# Side-chain swaps in a minibinder against bacterial NH(3)-dependent NAD(+) synthetase

The surface that this binder covered on bacterial NH(3)-dependent NAD(+) synthetase was largely hydrophobic: strands rich in valine and leucine, flanked by helices and loops, with a few aromatic and basic residues among them. The 89-residue minibinder laid its first strand alongside a target strand and rested its two helices on the neighboring surface.

Target sequence: MTLQQQIIKALGAKPQINAEEEIRRSVDFLKSYLQTYPFIKSLVLGISGGQDSTLAGKLCQMAINELRQETGNESLQFIAVRLPYGVQADEQDCQDAIAFIQPDRVLTVNIKGAVLASEQALREAGIELERFCPWQ

Starting binder sequence: QLLLFRDPDDGDTDTYRFHLPDDDIDAEAVADGLAANLRENGIDATVTVDPDDPRTITVTGPLERDEEIIAIVAAWADALLAVLARRRQ

Folding the sequences together gives this model.
Amino acid sequence: MTLQQQIIKALGAKPQINAEEEIRRSVDFLKSYLQTYPFIKSLVLGISGGQDSTLAGKLCQMAINELRQETGNESLQFIAVRLPYGVQADEQDCQDAIAFIQPDRVLTVNIKGAVLASEQALREAGIELERFCPWQ
Amino acid sequence: QLLLFRDPDDGDTDTYRFHLPDDDIDAEAVADGLAANLRENGIDATVTVDPDDPRTITVTGPLERDEEIIAIVAAWADALLAVLARRRQ
């Protein structure tokens, strides 16, 4: 299981147990990950305004806050990237998510060509949408 | 959805790292496509597959363009994850 798959699973699972335990587990996983790679200065997450990305963003900011306080490393930052308008959610949901998360930095993707070129480049690389193998 | 960043390695450049979610993704093809996208946006960046970890892609580019690079890489990651999530459905 890849590190990204572990992060997604930890953040996206619906808890059947105490939500506080799930939050602590997820934050501790992110902190452990950041400590494994000490050259990392930032976590970055795309924020869509949906519940899953909002929760993930809050957990990321919590992990960064705790590590910054525990280690004194003031260069650690969480960067929330607002995805292009009309991809997943409306503007108000995105603004509400940012207000809840209070990320260290917010970047807005205003480059429409970047998104379109990314899709074309994936196709030219022989990666077709219907032929991706799903995760197990 | 998480992207990894590291400190600038030469003062004028910064290095970005992200991990592909699965072994059946052609990492070199992803790297080549991302490099082409950055070049189309006028960004002189190097995109390589980590020789020690074929699931890790590294982007090295001008520090002055860091916000644009971050946005392009984030859009790439989002598009890839959306494709893979659709297959899980």
């Amino acid at each position: 299981m890849t590190l990204q798959q572990q992060i997604i699973k930890a953040l996206g699972a619906k808890p059947q147990i105490n939500a506080e335990e799930e939050i602590r587990r997820s934050v501790d996983f992110l902190k452990s990950y950041l400590q494994t790679y000490p050259f990392i200065k930032s976590l970055v997450l795309g924020i869509s305004g949906g519940q899953d990305s909002t929760l993930a963003g809050k957990l990321c900011q919590m992990a960064i806050n705790e590590l910054r306080q525990e280690t004194g490393n003031e260069s650690l930052q969480f960067i929330a990237v607002r995805l292009p308008y009309g991809v997943q959610a409306d503007e108000q949901d995105c603004q509400d998510a940012i207000a809840f998360i209070q990320p260290d930095r917010v970047l807005t993707v205003n480059i429409k060509g970047a998104v379109l070129a990314s899709e074309q480049a994936l196709r030219e690389a022989g990666i077709e949408l219907e032929r991706f193998c799903p995760w197990q | 959805q998480l992207l990894l960043f590291r400190d600038p390695d030469d003062g004028d450049t910064d290095t970005y790292r992200f991990h592909l979610p699965d072994d059946d993704i052609d990492a070199e093809a992803v790297a080549d496509g991302l490099a082409a996208n950055l070049r189309e946006n006028g960004i002189d960046a190097t995109v390589t597959v980590d020789p020690d970890d074929p699931r890790t892609i590294t982007v090295t580019g001008p520090l002055e363009r860091d916000e644009e690079i971050i946005a392009i890489v984030a859009a790439w990651a989002d598009a890839l994850l959306a494709v893979l999530a659709r297959r899980r459905q």

Nothing here rests on a binding measurement; every structure and every effect was predicted. Each mutant was made from, and compared with, the best design up to that point, called the working design.

## 1. E68W and A71K

With E68W and A71K in the binder's second helix, predicted binding was weaker, and the start remained the working design. Glu68 had rested against target Ile111, and Ala71 against target Val109. The mutant could not be placed reliably. A bulky indole or a long charged chain may have fitted this aliphatic patch poorly, but the swaps were not separated.

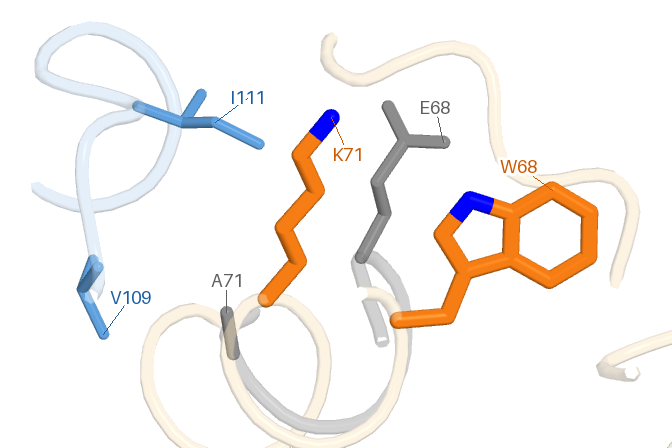
A71K and E68W laid onto the earlier pose near target Val109 and Ile111, with old side chains gray, new ones orange and target residues blue. These views use one predicted model apiece and draw its polar contacts as dashes; the description keeps to bonds found in a majority of the models.

## 2. W76F

W76F, in the same helix, improved the modelled interface and was carried forward. Tryptophan had covered target Ser118, Ala121 and Leu122; phenylalanine kept Ser118 and Leu122. The smaller ring may have let the helix settle more comfortably. The binder also shifted: its Arg6 left target Phe39, and the backbone hydrogen bond to target Val44 passed from binder Leu3 to Leu4.

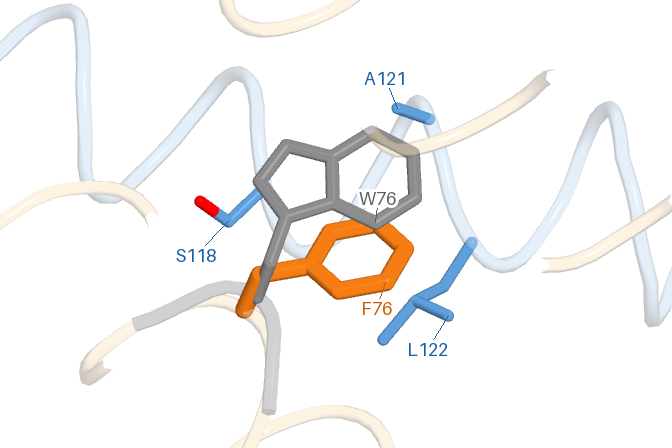
W76F beside target Ser118, Ala121 and Leu122.

## 3. L4M and D10N

Pairing L4M with D10N left the ranking about the same, and the mutant was set aside. In the first strand, Leu4 had both packed against target Val44 and bonded to its backbone, whereas Met4 lay against target Tyr33 and Ile40. Binder loop position 10 made no lasting contact as either acid or amide, while binder Ile72 picked up target Ile111.

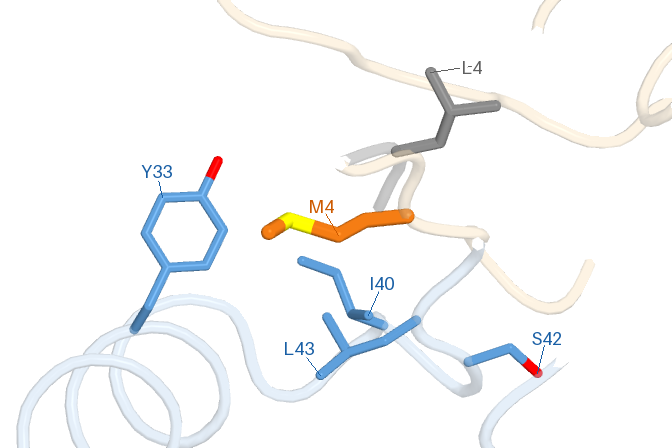
L4M near target Tyr33, Ile40, Ser42 and Leu43, with the old binder laid onto the new pose.

## 4. L4M

Alone, L4M made no appreciable difference to predicted binding, so the working design stood. Methionine again traded target Val44 for Tyr33 and Ile40, apparently an even exchange of hydrophobic surroundings. By comparison with the previous mutant, D10N had mattered little too.

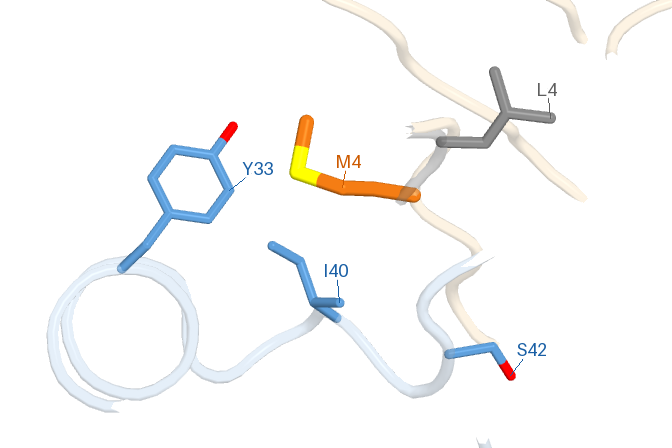
L4M with target Tyr33, Ile40 and Ser42, the old binder superposed on the new pose.

## 5. L3S

L3S, just before the first strand, was predicted to impair binding severely and was dropped. Leu3 had packed against target Leu45, and with serine no dependable binding mode emerged. A short hydroxyl side chain cannot cover hydrophobic surface as leucine does, which suggests that Leu3 anchored this end of the binder.

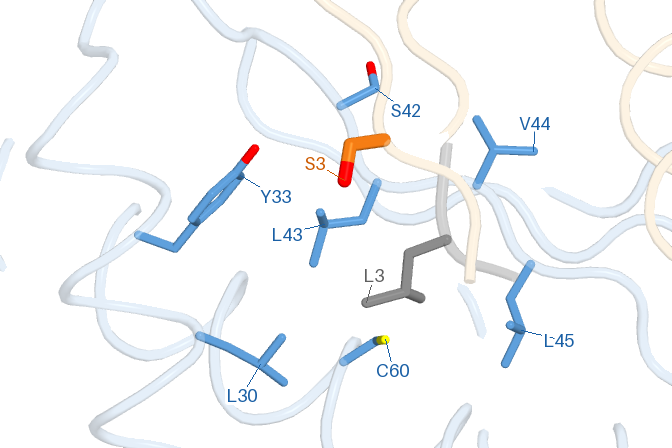
L3S laid onto the earlier pose among target Leu30, Tyr33, Leu43, Leu45 and Cys60.

## 6. L80S

The second-helix swap L80S ranked far lower and was not kept. Leu80 had met target Leu122, and the serine mutant's position on the target was uncertain. Losing that leucine pairing is one plausible cause; serine's low preference for helices is another.

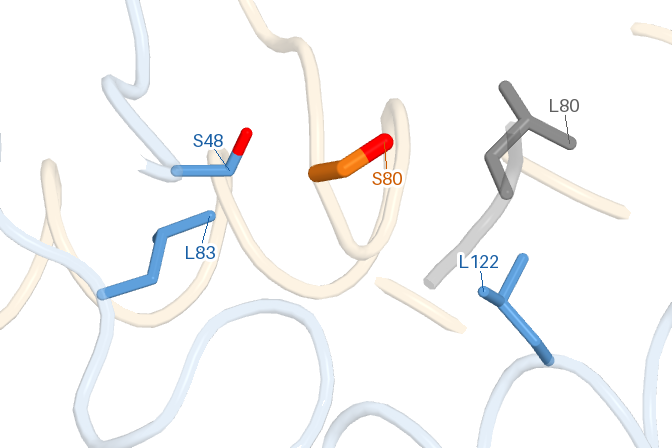
L80S laid onto the earlier pose near target Ser48, Leu83 and Leu122.

## 7. L4M and D14V

Combining L4M with D14V made predicted binding much stronger, and both entered the working design. This time Met4 retained leucine's packing and backbone hydrogen bond with target Val44. Binder Val83 and Arg86 gained target Leu129 and Glu130, respectively, while binder Leu80 lost target Leu122.

Since L4M alone had been neutral, the gain pointed to D14V, at least alongside methionine. Yet position 14, in the second strand, held no steady target contact before or after. Valine suits a strand much better than aspartate does, so it may have steadied the binder's own sheet.

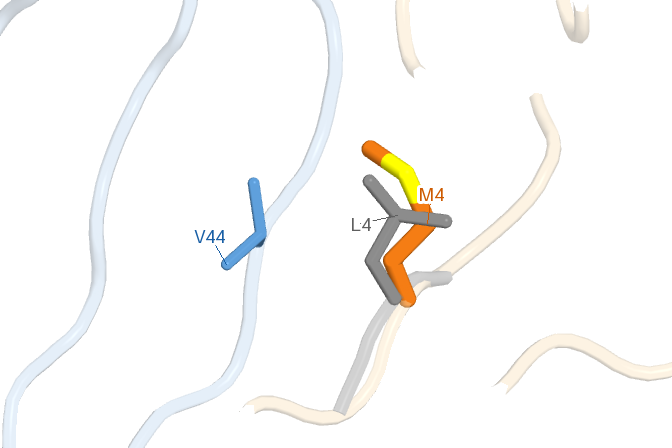
L4M against target Val44.

## 8. R17I and A29L

R17I with A29L was computed to be roughly neutral, and neither was retained. In the second strand, Arg17 had only grazed target Phe39, and isoleucine grazed Phe39 and Ile40. In the first helix, Leu29 kept alanine's contact with target Ala125 but lost Ile127. Binder Arg86 also left target Glu130. The extra hydrophobic surface evidently found little to cover.

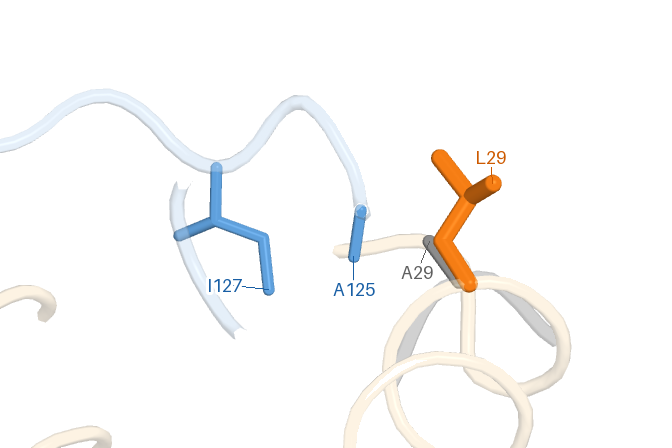
A29L beside target Ala125 and Ile127.

## 9. R6Q and A29W

The modelled interface deteriorated sharply with R6Q and A29W, and the pair was discarded. In the first strand, Gln6 preserved the backbone bonds to target Lys41 and Ser42, added a hydrogen bond to Ser42 and removed a positive charge near target Arg105. Trp29 packed against target Ala125 and bonded to its backbone, but lost Ile127.

Nearby, binder Pro8 moved from target Lys41 to Phe39, binder Asp9 formed a salt bridge with that lysine, and binder Ile25 left target Ile127. These mixed changes did not explain so large a fall, and neither swap could be blamed alone.

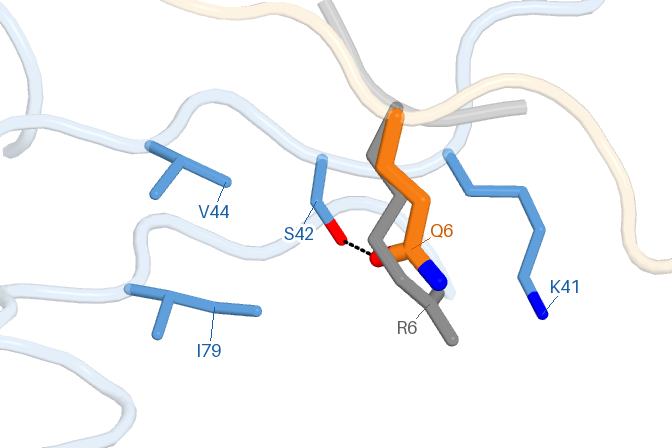
R6Q with target Lys41, Ser42, Val44 and Ile79.

## 10. L2F and E40I

The mutant carrying L2F and E40I ranked far lower, leaving the working design unchanged. Leu2 had lightly brushed target Val44 and Leu45, and first-helix Glu40 had no stable partner on the target. No trustworthy complex was obtained for the mutant, so crowding by the ring could not be distinguished from an effect of isoleucine on the binder's helix.

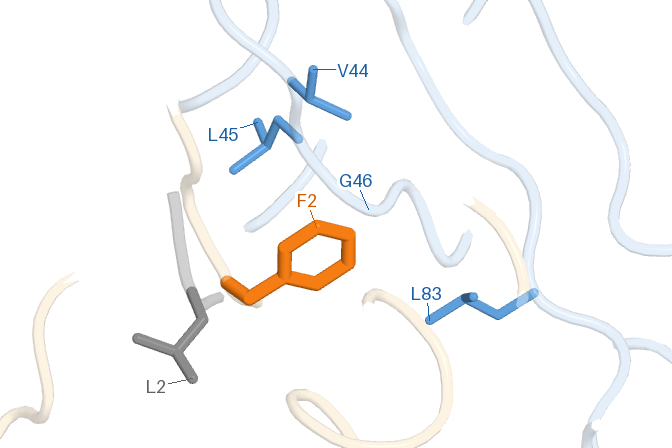
L2F near target Val44, Leu45, Gly46 and Leu83.

## 11. Q1G and P8A

Q1G and P8A, in the loops at either end of the first strand, were predicted to improve binding and were adopted. Gln1 had packed against target Leu45 and Ser53, which glycine only skimmed. Ala8 kept proline's contact with target Lys41 and added a backbone hydrogen bond to target Phe39.

Alanine has the amide hydrogen that proline lacks and a freer backbone, so it may have extended the strand pairing, although the swaps were not tested singly. The gain came despite lost packing of binder Leu3, Arg6 and Ile25 against target Leu45, Ser42 and Ile127, respectively.

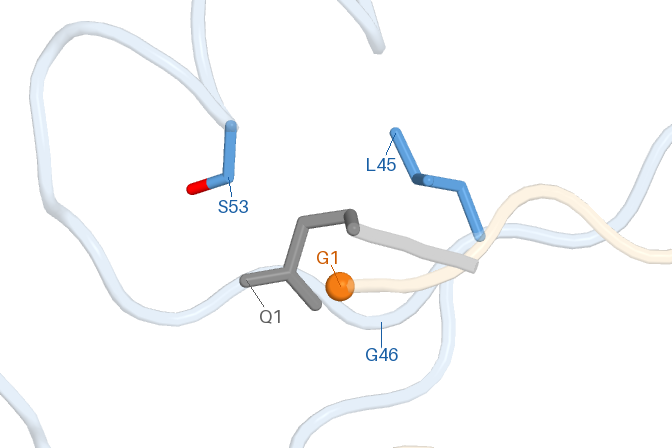
Q1G beside target Leu45, Gly46 and Ser53.

## 12. R6E and A8D

Introducing two acids, R6E and A8D, was computed to be unfavorable, and they went no further. Both positions kept their backbone bonds. Glu6 even added a salt bridge to target Lys41 and a hydrogen bond to target Ser42, so the contacts offered no clear cause. One possibility is repulsion within the binder, whose Asp7, Asp9 and Asp10 already made this segment acidic.

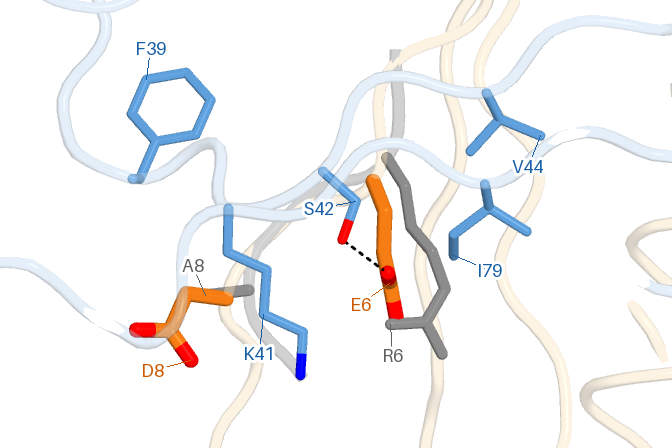
R6E and A8D with target Phe39, Lys41, Ser42, Val44 and Ile79.

## 13. A74V

Predicted binding was essentially unchanged by A74V, and alanine stayed. From the second helix, Ala74 had touched target Val81; valine reached target Leu83 as well. There seemed to be room for a branched side chain, but little reward for filling it.

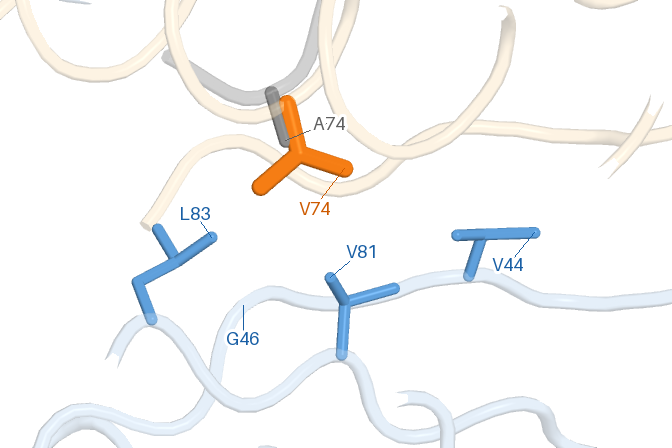
A74V among target Val44, Gly46, Val81 and Leu83.

## 14. D24Y and D26K

D24Y and D26K, in the loop before the first helix, ranked about level with the working design and were left out. Neither aspartate had engaged the target steadily. Tyr24 now lay against target Trp135, and Lys26 just reached target Leu129. The new aromatic contact may have been too peripheral to matter.

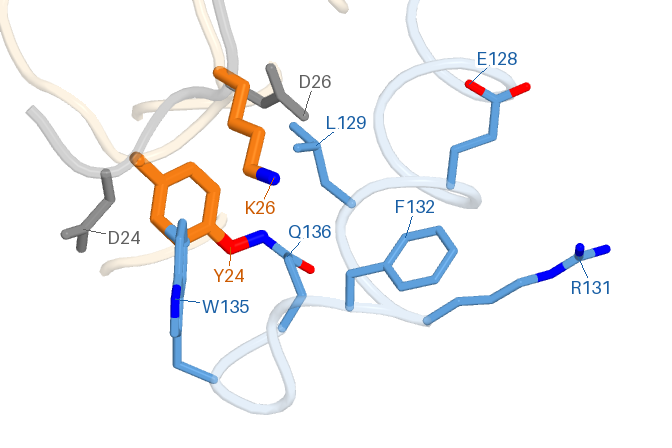
D24Y and D26K near target Glu128, Leu129, Phe132 and Trp135.

## 15. A29P and A71V

The modelled interface held about steady under A29P and A71V, which were not carried forward. Binder Ala29 had by now lost regular contact with the target, and proline restored packing with target Ala125 and Ile127. Val71 sat on target Val109 as alanine had. Binder Glu67 gained a salt bridge to target Arg105, but the added contacts brought no net benefit.

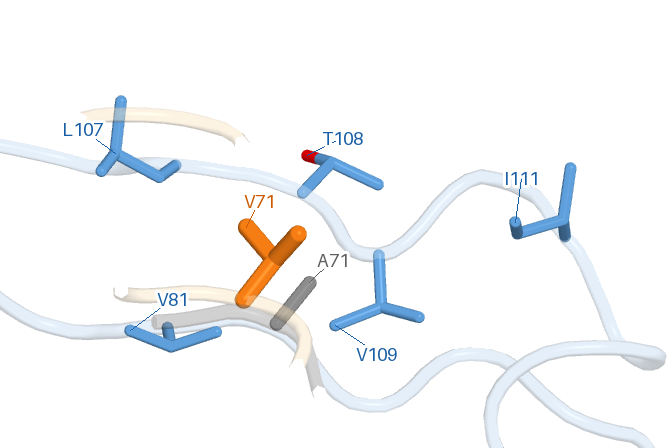
A71V with target Val81, Leu107, Val109 and Ile111.

## 16. M4I and N37D

M4I with N37D scarcely moved the ranking, so the working design was retained. Ile4 reproduced methionine's packing and backbone bond with target Val44. In the first helix, Asp37 kept asparagine's contact with target Ala117 and added packing and a hydrogen bond with target Ser118. The cost of partly desolvating a carboxylate may have offset that bond.

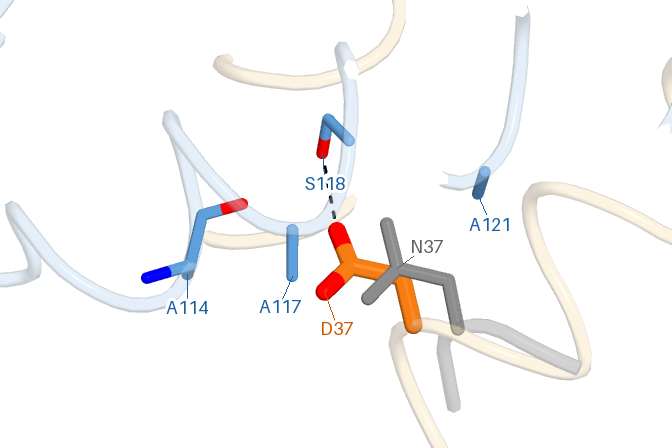
N37D beside target Ala114, Ala117, Ser118 and Ala121.

## 17. L3P and R17L

Predicted binding was much weaker with L3P and R17L, and both were rejected. Leu3 had been lying against target Leu43, whereas proline met Leu45. Leu17 made only glancing contact with target Phe39, where arginine had packed. Binder Ala8 also lost its backbone bond to Phe39 and its contact with target Lys41. Proline may have distorted the strand pairing, consistent with the sensitivity seen in L3S, though R17L could have contributed.

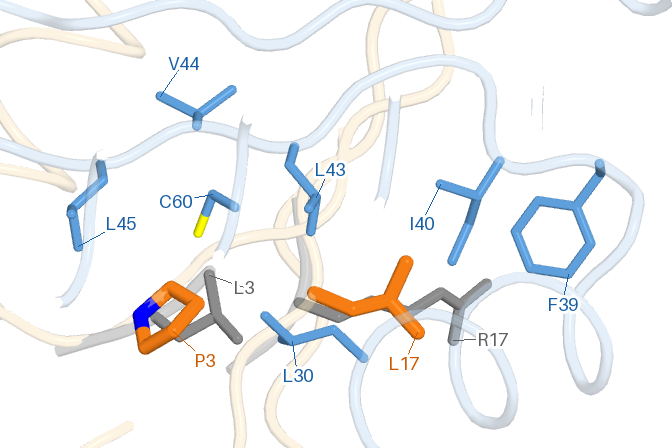
L3P and R17L with target Phe39, Ile40, Leu43, Val44 and Leu45.

## 18. R6L

On its own, R6L was computed to be strongly unfavorable, and arginine stayed. Leucine preserved the backbone bonds to target Lys41 and Ser42 and added packing against Ser42, so the contacts did not account for the loss. Every mutant lacking Arg6 ranked lower, whether the replacement was polar, acidic or hydrophobic. Its positive charge may have balanced the binder's adjacent aspartates.

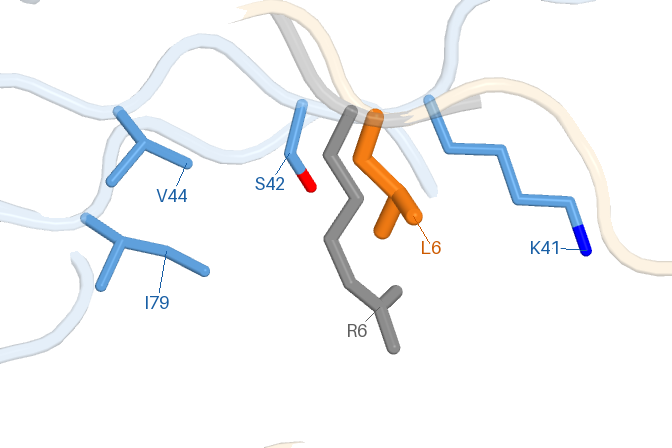
R6L near target Lys41, Ser42, Val44 and Ile79.

## The final design and what the target wants

The best design was mutant 11, which carried Q1G, L4M, P8A, D14V and W76F. It ranked far higher than the start, and its interface was predicted with confidence.

Final binder sequence: GLLMFRDADDGDTVTYRFHLPDDDIDAEAVADGLAANLRENGIDATVTVDPDDPRTITVTGPLERDEEIIAIVAAFADALLAVLARRRQ

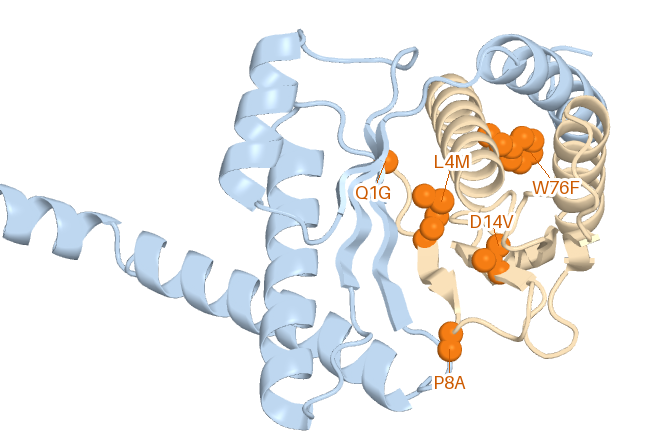
The whole final complex, with the target pale blue, the binder pale orange and side chains that differ from the start as orange spheres.

The predictions favored a binder that paired its backbone with the target's, through binder positions 4, 6 and 8 along target Phe39 to Val44. They preferred leucine at 3 and arginine at 6, while position 4 accepted leucine, methionine or isoleucine. Alanine at 8 was favored together with glycine at 1, and so was valine at 14, away from the target. Binder Phe5, Tyr16, Arg17 and His19 covered the surface around this pairing.

On the second helix, the models favored mainly nonpolar packing: binder Ile70, Ala71 and Ala74 over target Val81, Leu107 and Val109, phenylalanine rather than tryptophan at 76, and Val83 against target Leu129. Leucine was strongly preferred to serine at 80, although its direct contact later disappeared.

The predictions argued against serine at binder positions 3 or 80 and against replacing Arg6. Proline at 3 and the pairs E68W with A71K and L2F with E40I were also disfavored, with individual blame uncertain. Added contacts at positions 24, 29, 37 and 74 brought no evident gain, so the predictions favored preserving the paired strand and its hydrophobic anchors over enlarging the interface.